Target, an alpha/beta hydrolase from Actinomycetes: MIQRKDVQFRADGAVQLRGWLFLPDGPGPHPAITMAHGYAAAKEHGLEPFARAFAESGFVVLVHDHRGFGASDGRPRQDVDPWRQIADWRRATSFLESLPEV

Starting nanobody (VHH), numbered sequentially along the chain: QVQLVESGGSLVQPGGSLRLSCAASGRISNIYYMGWFRQAPGKEREFVAAISWKSGSPNYADSAKGRFTLSRDNTKNTVYLQMNSLKPDDTAVYYCAALELGPGGVVYIAEVYWGQGTQVTVSS

A model of the two together, with the target as the first chain:
């Protein structure tokens, strides 16, 4: 069974984003997916089944909470900032690219 | 952005059947999975069923296997959840979900969108 690992990575403004990492079985390198909810109101961790399905298909999967939501840092809480979220997606992508499994 | 509209939720007797539908609109070209989750009062949202847009293969939670059938109508960008042999434990708000997968090379970006939910109540 693929293990869910707690991870975090640094984003702009000294904010830490937090999430889960799923590593597929087998030797790398693997393609990767970074995933989060598409809306601020959808803050539940209902993403795990999707993440596991991709990991079982050979992807390294990162699921993170957007800044201001869930376990991630950020103020004000529950505030959607599209420019910062674009930068956060770039940081999530960079985090995955830095992993030896990718 | 993807918009999802659920319909079909109702009050039914135990042992009854119900069909939910979810229509997707907007930016739908990158949908990779579409399916259903549910949330009973005081419980976490749980997976029910999803269908891959690429392969057409459905996947079911253990609680749904044998009783629920997920299907899609590609011409209407709609998924259907046929729920049979309903039990009081199936009482929940049922949410449609769509996973959008953007274009990528080594790293792909996925976003999950939710509908507003439709109430299913199974009461003796």
């Amino acid at each position: 069974m693929i293990q869910r690992k707690d991870v975090q990575f640094r984003a702009d403004g000294a904010v830490q984003l937090r999430g889960w990492l799923f590593l597929p079985d087998g030797p790398g390198p693997h393609p990767a997916i970074t995933m989060a909810h598409g809306y601020a109101a959808a803050k539940e961790h209902g993403l795990e089944p999707f993440a596991r399905a991709f990991a079982e298909s050979g992807f390294v999967v990162l699921v993170h909470d957007h800044r201001g939501f869930g376990a991630s840092d950020g103020r004000p809480r529950q505030d959607v900032d599209p420019w910062r979220q674009i930068a956060d997606w770039r940081r999530a992508t960079s985090f995955l690219e830095s992993l030896p499994e990718v | 952005q993807v918009q999802l509209v659920e319909s079909g939720g109702s009050l039914v007797q135990p042992g009854g059947s119900l069909r939910l539908s979810c229509a997707a609109s907007g930016r739908i070209s990158n949908i990779y999975y579409m399916g259903w989750f549910r949330q009973a009062p005081g419980k976490e949202r749980e997976f029910v069923a999803a269908i891959s847009w690429k392969s057409g293969s459905p996947n079911y939670a253990d609680s749904a296997k044998g009783r629920f059938t997920l299907s899609r109508d590609n011409t209407k960008n709609t998924v259907y959840l046929q729920m049979n042999s309903l039990k009081p434990d199936d009482t929940a708000v049922y949410y449609c979900a769509a996973l959008e997968l953007g274009p990528g090379g080594v790293v792909y970006i996925a976003e999950v969108y939710w509908g507003q939910g439709t109430q299913v109540t199974v009461s003796s």

All structures and binding effects described here were computed, not measured.

## Design 1

The binder's CDR3 swaps p.Leu99Gly, p.Leu101Val, p.Val107Pro and p.Ile109Trp ranked worse than the starting baseline. Binder Leu99 had rested on target Phe50 and Phe54, Leu101 on Ile33, Val107 on Ala32, Thr93, Leu96 and Glu97, and Ile109 on Thr34 and Trp89. The variant could not be placed reliably. Glycine removes hydrophobic surface and proline constrains the backbone, but no single cause was isolated.

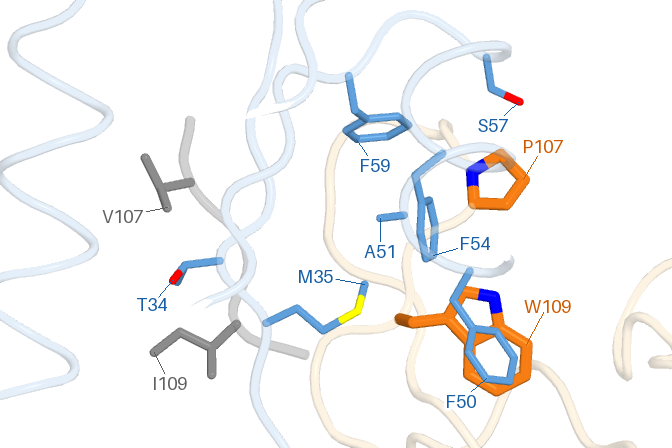
Binder swaps p.Ile109Trp and p.Val107Pro overlaid on the baseline pose near target Thr34, Met35 and Phe59, with old side chains gray, new ones orange and target residues blue. Each close-up shows one of several predicted models, with close polar atoms joined by dashes; the text counts only contacts that most of the models share.

## Design 2

With p.Val106Ile and p.Val112Ser in CDR3, predicted affinity decreased. Binder Val106 had formed a backbone hydrogen bond with target Ala32, while Val112 had bonded likewise to Gly38 and contacted Leu47 and Phe50. Neither swap removes those backbone groups, and without a dependable pose the decline remained unexplained.

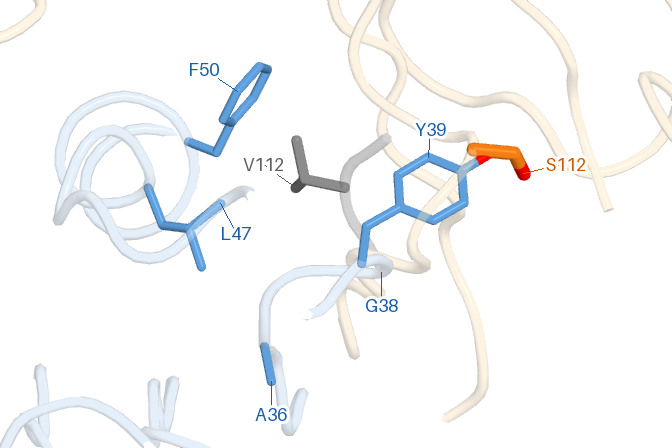
Binder p.Val112Ser overlaid on the baseline pose beside target Gly38, Leu47 and Phe50.

## Design 3

Combining p.Tyr32Trp and p.Tyr33Met in CDR1 with p.Leu101Ile and p.Val106Asn in CDR3 left the ranking about unchanged. Binder Trp32 only grazed target Phe54, which tyrosine had packed against, and Met33 kept Phe54 but lost Phe50. Binder Ile101 shifted from target Ile33 to Phe54, Tyr108 picked up Ile33, and Asn106 lacked the backbone bond to Ala32. Gains and losses may have offset each other; the baseline stayed.

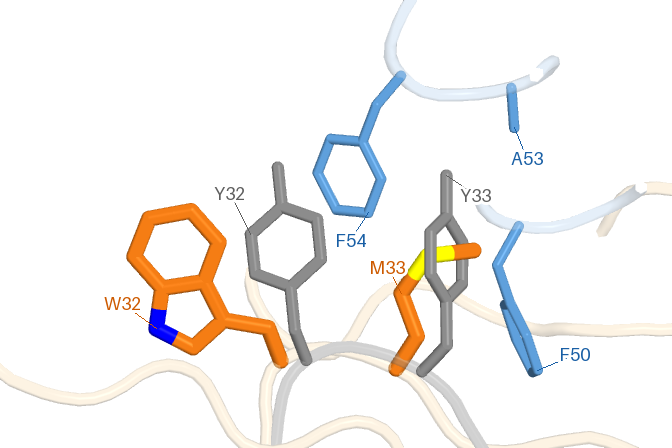
Binder p.Tyr33Met and p.Tyr32Trp beside target Phe50, Ala53 and Phe54.

## Design 4

The set p.Tyr32Pro, p.Tyr33Phe, p.Val107Leu and p.Ile109Thr was computed to be unfavorable. The binder's tyrosines had covered target Phe54, with Tyr33 also reaching Phe50. No trustworthy pose emerged. Proline may have distorted CDR1, or threonine may have offered target Trp89 less nonpolar surface than isoleucine had.

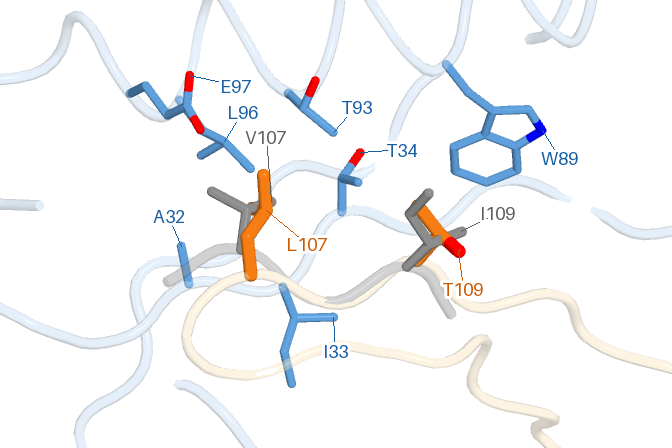
Binder p.Val107Leu and p.Ile109Thr near target Thr34, Trp89, Thr93 and Leu96.

## Design 5

Together, p.Tyr32Arg, p.Tyr33Val, p.Tyr108Asn and p.Tyr113Phe were predicted to diminish binding. Binder Tyr108 had paired its backbone with target Ala32 and Thr34 and laid its ring against Phe59, whereas Tyr113 had no persistent contact. The new arrangement was uncertain, but removing the rings at binder positions 32, 33 and 108 together plausibly left the target's phenylalanines poorly covered.

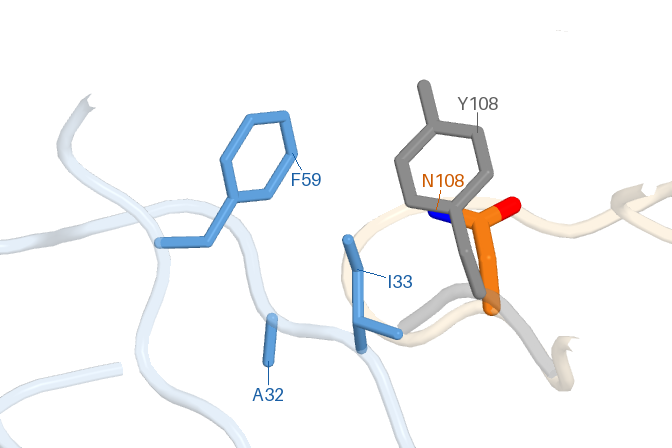
Binder p.Tyr108Asn beside target Ala32, Ile33 and Phe59.

## Design 6

The CDR3 pair p.Ala110Leu and p.Val112Ala ranked worse, and its binding mode was unresolved. Binder Ala110 had sat against target Met35, its backbone bonded to Thr34. Leucine may have been too bulky so near the target strand, while alanine at binder position 112 offered less surface to target Leu47 and Phe50.

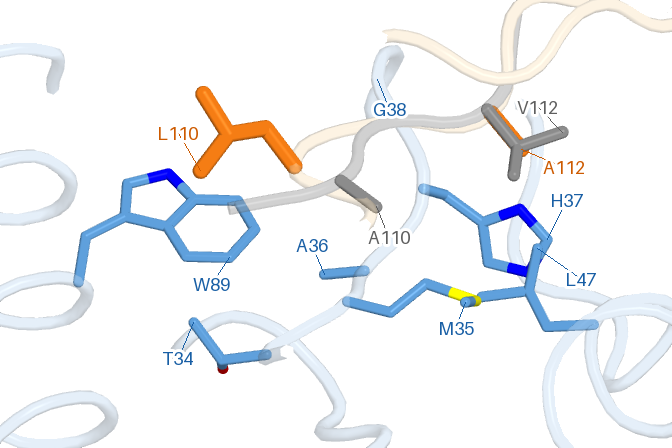
Binder p.Ala110Leu and p.Val112Ala overlaid on the baseline pose near target Thr34, Met35 and Leu47.

## Design 7

The swaps p.Tyr32Phe, p.Tyr33Phe, p.Val106Thr and p.Tyr113Asp were computed to be roughly neutral and were not retained. The binder's new phenylalanines preserved the CDR1 contacts, and Phe33 added target Ala53, suggesting that the tyrosine hydroxyls were dispensable. Binder Thr106 kept its backbone bond, and Asp113 found no steady partner. Target Phe50 gained contact with binder Ala50 but lost Val112.

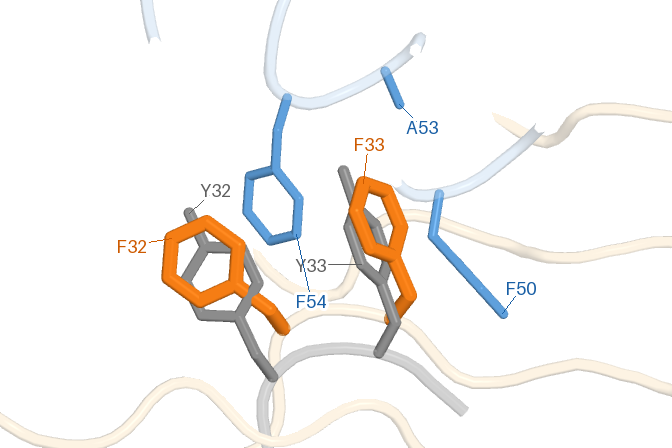
Binder p.Tyr33Phe and p.Tyr32Phe beside target Phe50, Ala53 and Phe54.

## Design 8

Predicted affinity decreased with p.Tyr32Gln and p.Leu99Tyr. Both original binder residues had contacted target Phe54, and Leu99 also met Phe50. The variant had no reliable placement, although a rigid tyrosine ring might have fitted poorly where leucine had nestled against the target helix.

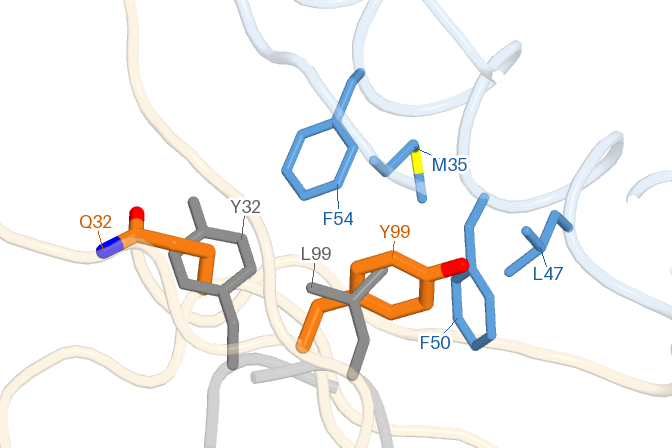
Binder p.Leu99Tyr and p.Tyr32Gln near target Leu47, Phe50 and Phe54.

## Design 9

The pair p.Leu99Ile and p.Val112Ser ranked better and became the baseline. Binder Ile99 retained target Phe50 and Phe54, and binder Ala50 in CDR2 gained Phe50. Binder Ser112 gave up valine's backbone bond and packing, merely brushing target Ala36, His37, Gly38 and Leu47. Since the same serine had appeared in the lower-ranked design 2, isoleucine's branching may have suited the aromatic patch, though it was not tested alone.

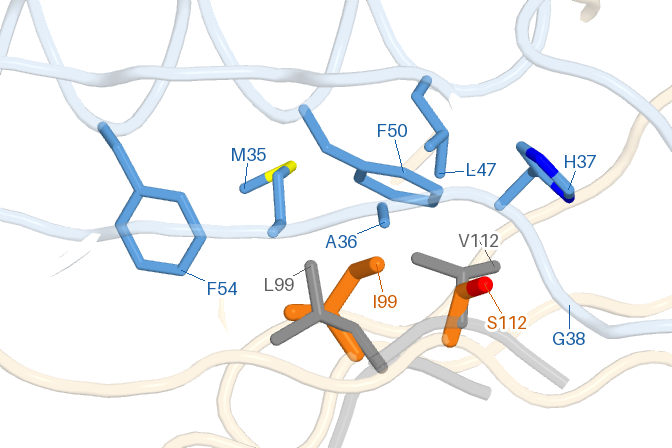
Binder p.Val112Ser and p.Leu99Ile near target Gly38, Leu47, Phe50 and Phe54.

## Design 10

Introducing p.Ala97Arg and p.Ala110Tyr into CDR3 was predicted to diminish binding sharply. In the baseline, binder Ala97 touched target Phe50 and Ala110 touched Met35. No credible pose was obtained. Both swaps put a large side chain where a methyl group had sufficed, so crowding was a plausible cause, possibly compounded by burial of arginine's charge.

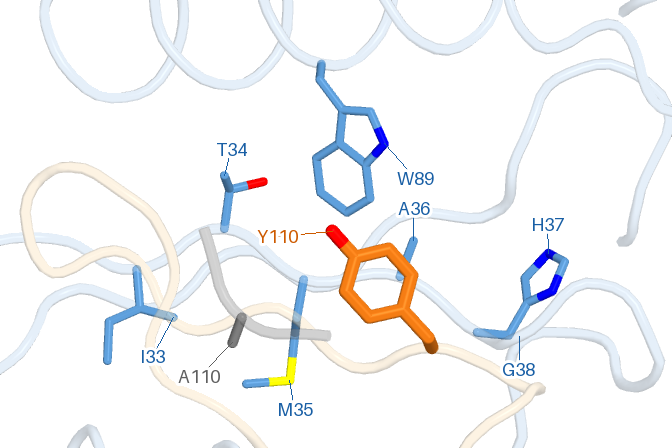
Binder p.Ala110Tyr overlaid on the baseline pose near target Thr34, Met35 and Trp89.

## Design 11

The reversion p.Ile99Leu, together with p.Ile109Leu, ranked far worse, leaving the pose uncertain. Binder Ile99 had contacted target Phe50 and Phe54, and Ile109 had contacted Thr34 and Trp89. Leucine matches isoleucine in size and is similarly hydrophobic, so shape or backbone preference probably mattered at one or both sites. Beta-branched residues favor the extended conformation used in strand pairing.

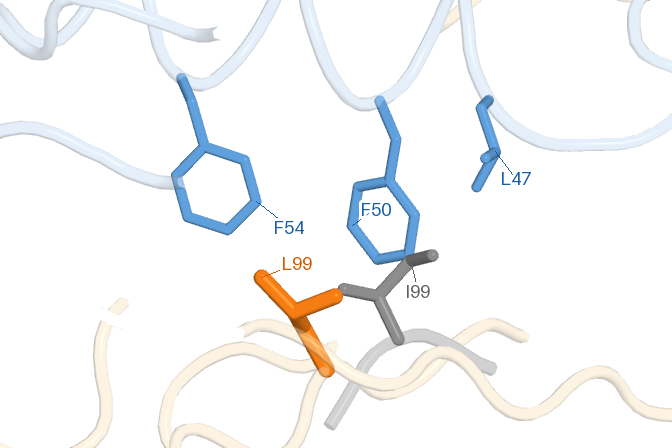
Binder p.Ile99Leu beside target Leu47, Phe50 and Phe54.

## Design 12

The swaps p.Ala110Pro and p.Ser112Tyr were computed to be unfavorable. Binder Pro110 contacted target Ile33 and Met35 but, lacking an amide hydrogen, lost the backbone bond to Thr34. Binder Tyr112 settled on target Leu47, Tyr32 and Leu101 gained Phe59, and Val107 gained Thr34, while framework Phe37 lost Gly46. The extra packing apparently did not compensate for interrupted strand pairing.

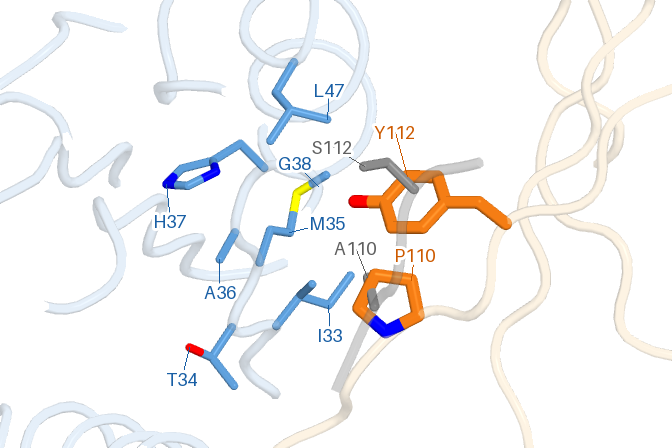
Binder p.Ala110Pro and p.Ser112Tyr near target Ile33, Thr34, Met35 and Leu47.

## Design 13

With p.Tyr33Thr, p.Ala50Glu, p.Ile109Met and p.Ala110Arg, predicted affinity decreased steeply. Binder Tyr33 had spanned target Phe50, Ala53 and Phe54, and binder Ala50 had also met Phe50. The complex could not be modelled with confidence. Charges beside target Phe50 and Met35 may have been costly, as may losing the branched binder residue against Trp89.

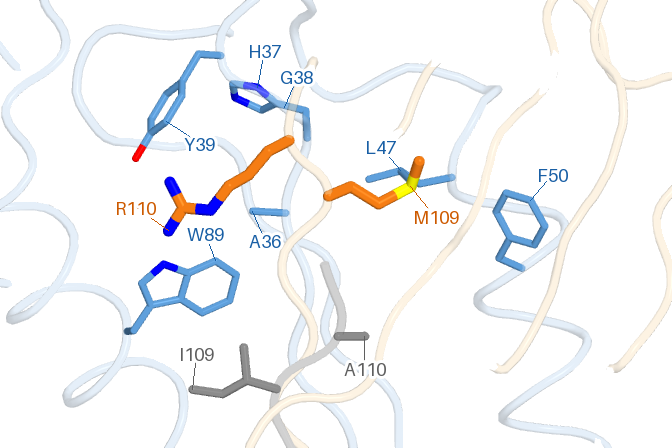
Binder p.Ile109Met and p.Ala110Arg overlaid on the baseline pose near target His37, Leu47 and Trp89.

## Design 14

The CDR1 swaps p.Tyr32Ala and p.Tyr33Met were predicted to boost binding and were carried forward. Binder Ala32 still contacted target Phe54, and Met33 covered Phe50, Ala53 and Phe54 as tyrosine had. The unchanged partners did not explain the gain, although a small residue beside a flexible hydrophobic one may have fitted the helix more comfortably.

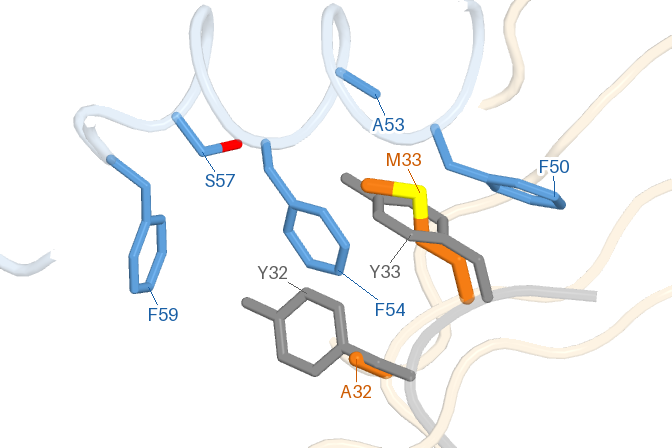
Binder p.Tyr33Met and p.Tyr32Ala near target Phe50, Ala53 and Phe54.

## Design 15

The combination of p.Met33Tyr, p.Pro58Thr, p.Glu100Ser and p.Ser112Glu ranked far worse. Binder Tyr33 kept methionine's partners, and positions 58 (CDR2) and 100 (CDR3) made no lasting contact before or after. Binder Glu112 hydrogen-bonded to the backbone of target Gly38 and packed against Leu47, which serine had only skimmed. These contacts did not account for the drop; a charge beside leucine or the restored ring may have contributed.

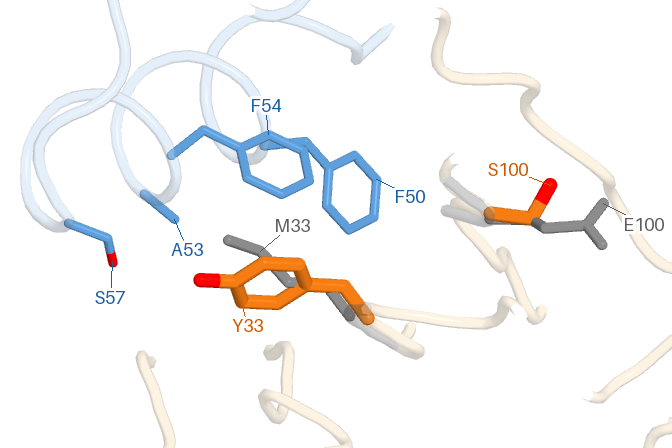
Binder p.Met33Tyr and p.Glu100Ser shown with target Phe50, Ala53 and Phe54.

## Design 16

The set p.Ala32Glu, p.Ile99Val, p.Leu101Pro and p.Ser112Pro was computed to be strongly unfavorable and yielded no dependable pose. Binder Ala32, Ile99 and Leu101 had all contacted target Phe54, with Leu101 also reaching Ile33. Adding charge and trimming hydrophobic side chains may have weakened this cluster, and the prolines may have distorted CDR3.

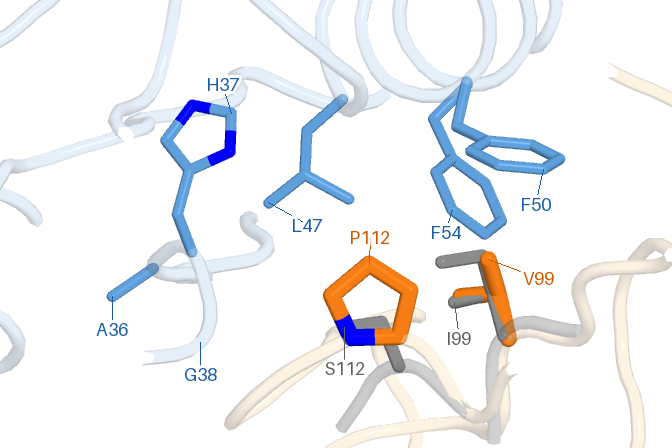
Binder p.Ile99Val and p.Ser112Pro overlaid on the baseline pose near target Leu47, Phe50 and Phe54.

## Design 17

Predicted affinity decreased with p.Tyr108Trp and p.Ile109Tyr. Binder Trp108 preserved the backbone bonds to target Ala32 and Thr34 but lost contact with Phe59. Binder Tyr109 kept target Thr34 and Trp89 and added a hydrogen bond to Thr93, while Val107 gained Thr34. Losing the Phe59 packing, or accommodating larger rings, may have outweighed these additions.

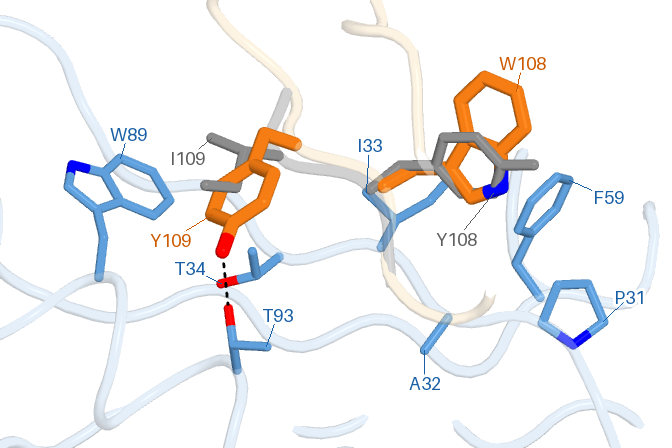
Binder p.Tyr108Trp and p.Ile109Tyr near target Thr34, Phe59, Trp89 and Thr93.

## Design 18

The swaps p.Lys54Arg, p.Pro58Thr, p.Glu100Ser and p.Val106Arg ranked better and were retained. Binder positions 54 and 58 in CDR2 and 100 in CDR3 remained without steady target contacts. Binder Arg106 kept the backbone bond to target Ala32 and added a hydrogen bond to the backbone of Val102. Arginine's long reach offered a plausible, though not isolated, explanation. The swaps at 58 and 100 had also appeared in design 15, suggesting that they alone had not caused its decline.

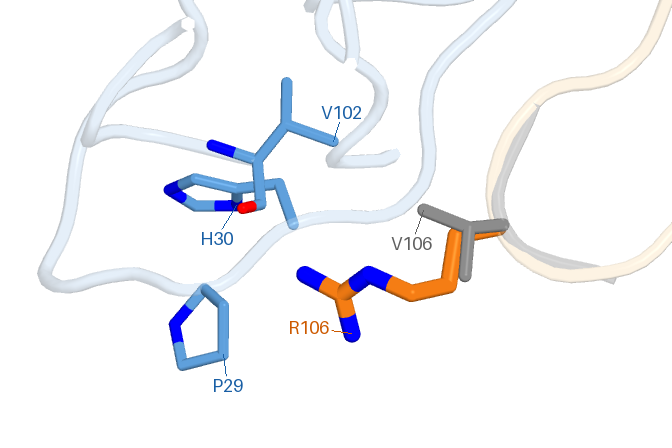
Binder p.Val106Arg near target Pro29, His30 and Val102.

## Resulting sequence and target preferences

Design 18 was the best overall, ranking far better than the start with a confidently predicted interface. It carried p.Tyr32Ala, p.Tyr33Met, p.Lys54Arg, p.Pro58Thr, p.Leu99Ile, p.Glu100Ser, p.Val106Arg and p.Val112Ser.

Its sequence: QVQLVESGGSLVQPGGSLRLSCAASGRISNIAMMGWFRQAPGKEREFVAAISWRSGSTNYADSAKGRFTLSRDNTKNTVYLQMNSLKPDDTAVYYCAAISLGPGGRVYIAESYWGQGTQVTVSS

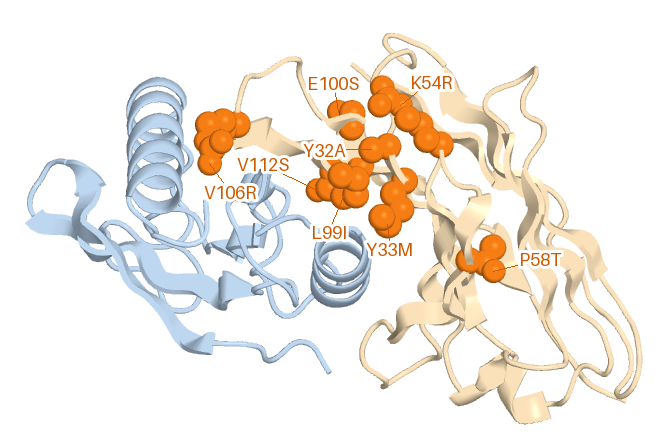
The final complex, with the target pale blue, the binder pale orange and side chains that differ from the start as orange spheres.

The predictions favored a CDR3 that paired with the target strand, through backbone bonds from binder residues 106, 108 and 110 to target Ala32 and Thr34. Along this segment they favored arginine at 106 reaching target Val102, valine at 107 against Thr93 and Leu96, tyrosine at 108 against Phe59, isoleucine at 109 against Trp89, and alanine at 110 against Met35.

They also favored closely fitted nonpolar cover for the helix bearing target Phe50 and Phe54. Binder Ala32, Met33, Ala50, Ala97, Ile99 and Leu101 supplied it, with framework Phe37 and Phe47 meeting target Pro49. A small serine sufficed at binder position 112.

The predictions argued against proline in the pairing segment, bulk at binder positions 97 and 110, replacement of binder Ile109, and charges facing the hydrophobic helix. Because swaps were always made in groups, these preferences remained inferences, and added contacts alone did not ensure a better rank.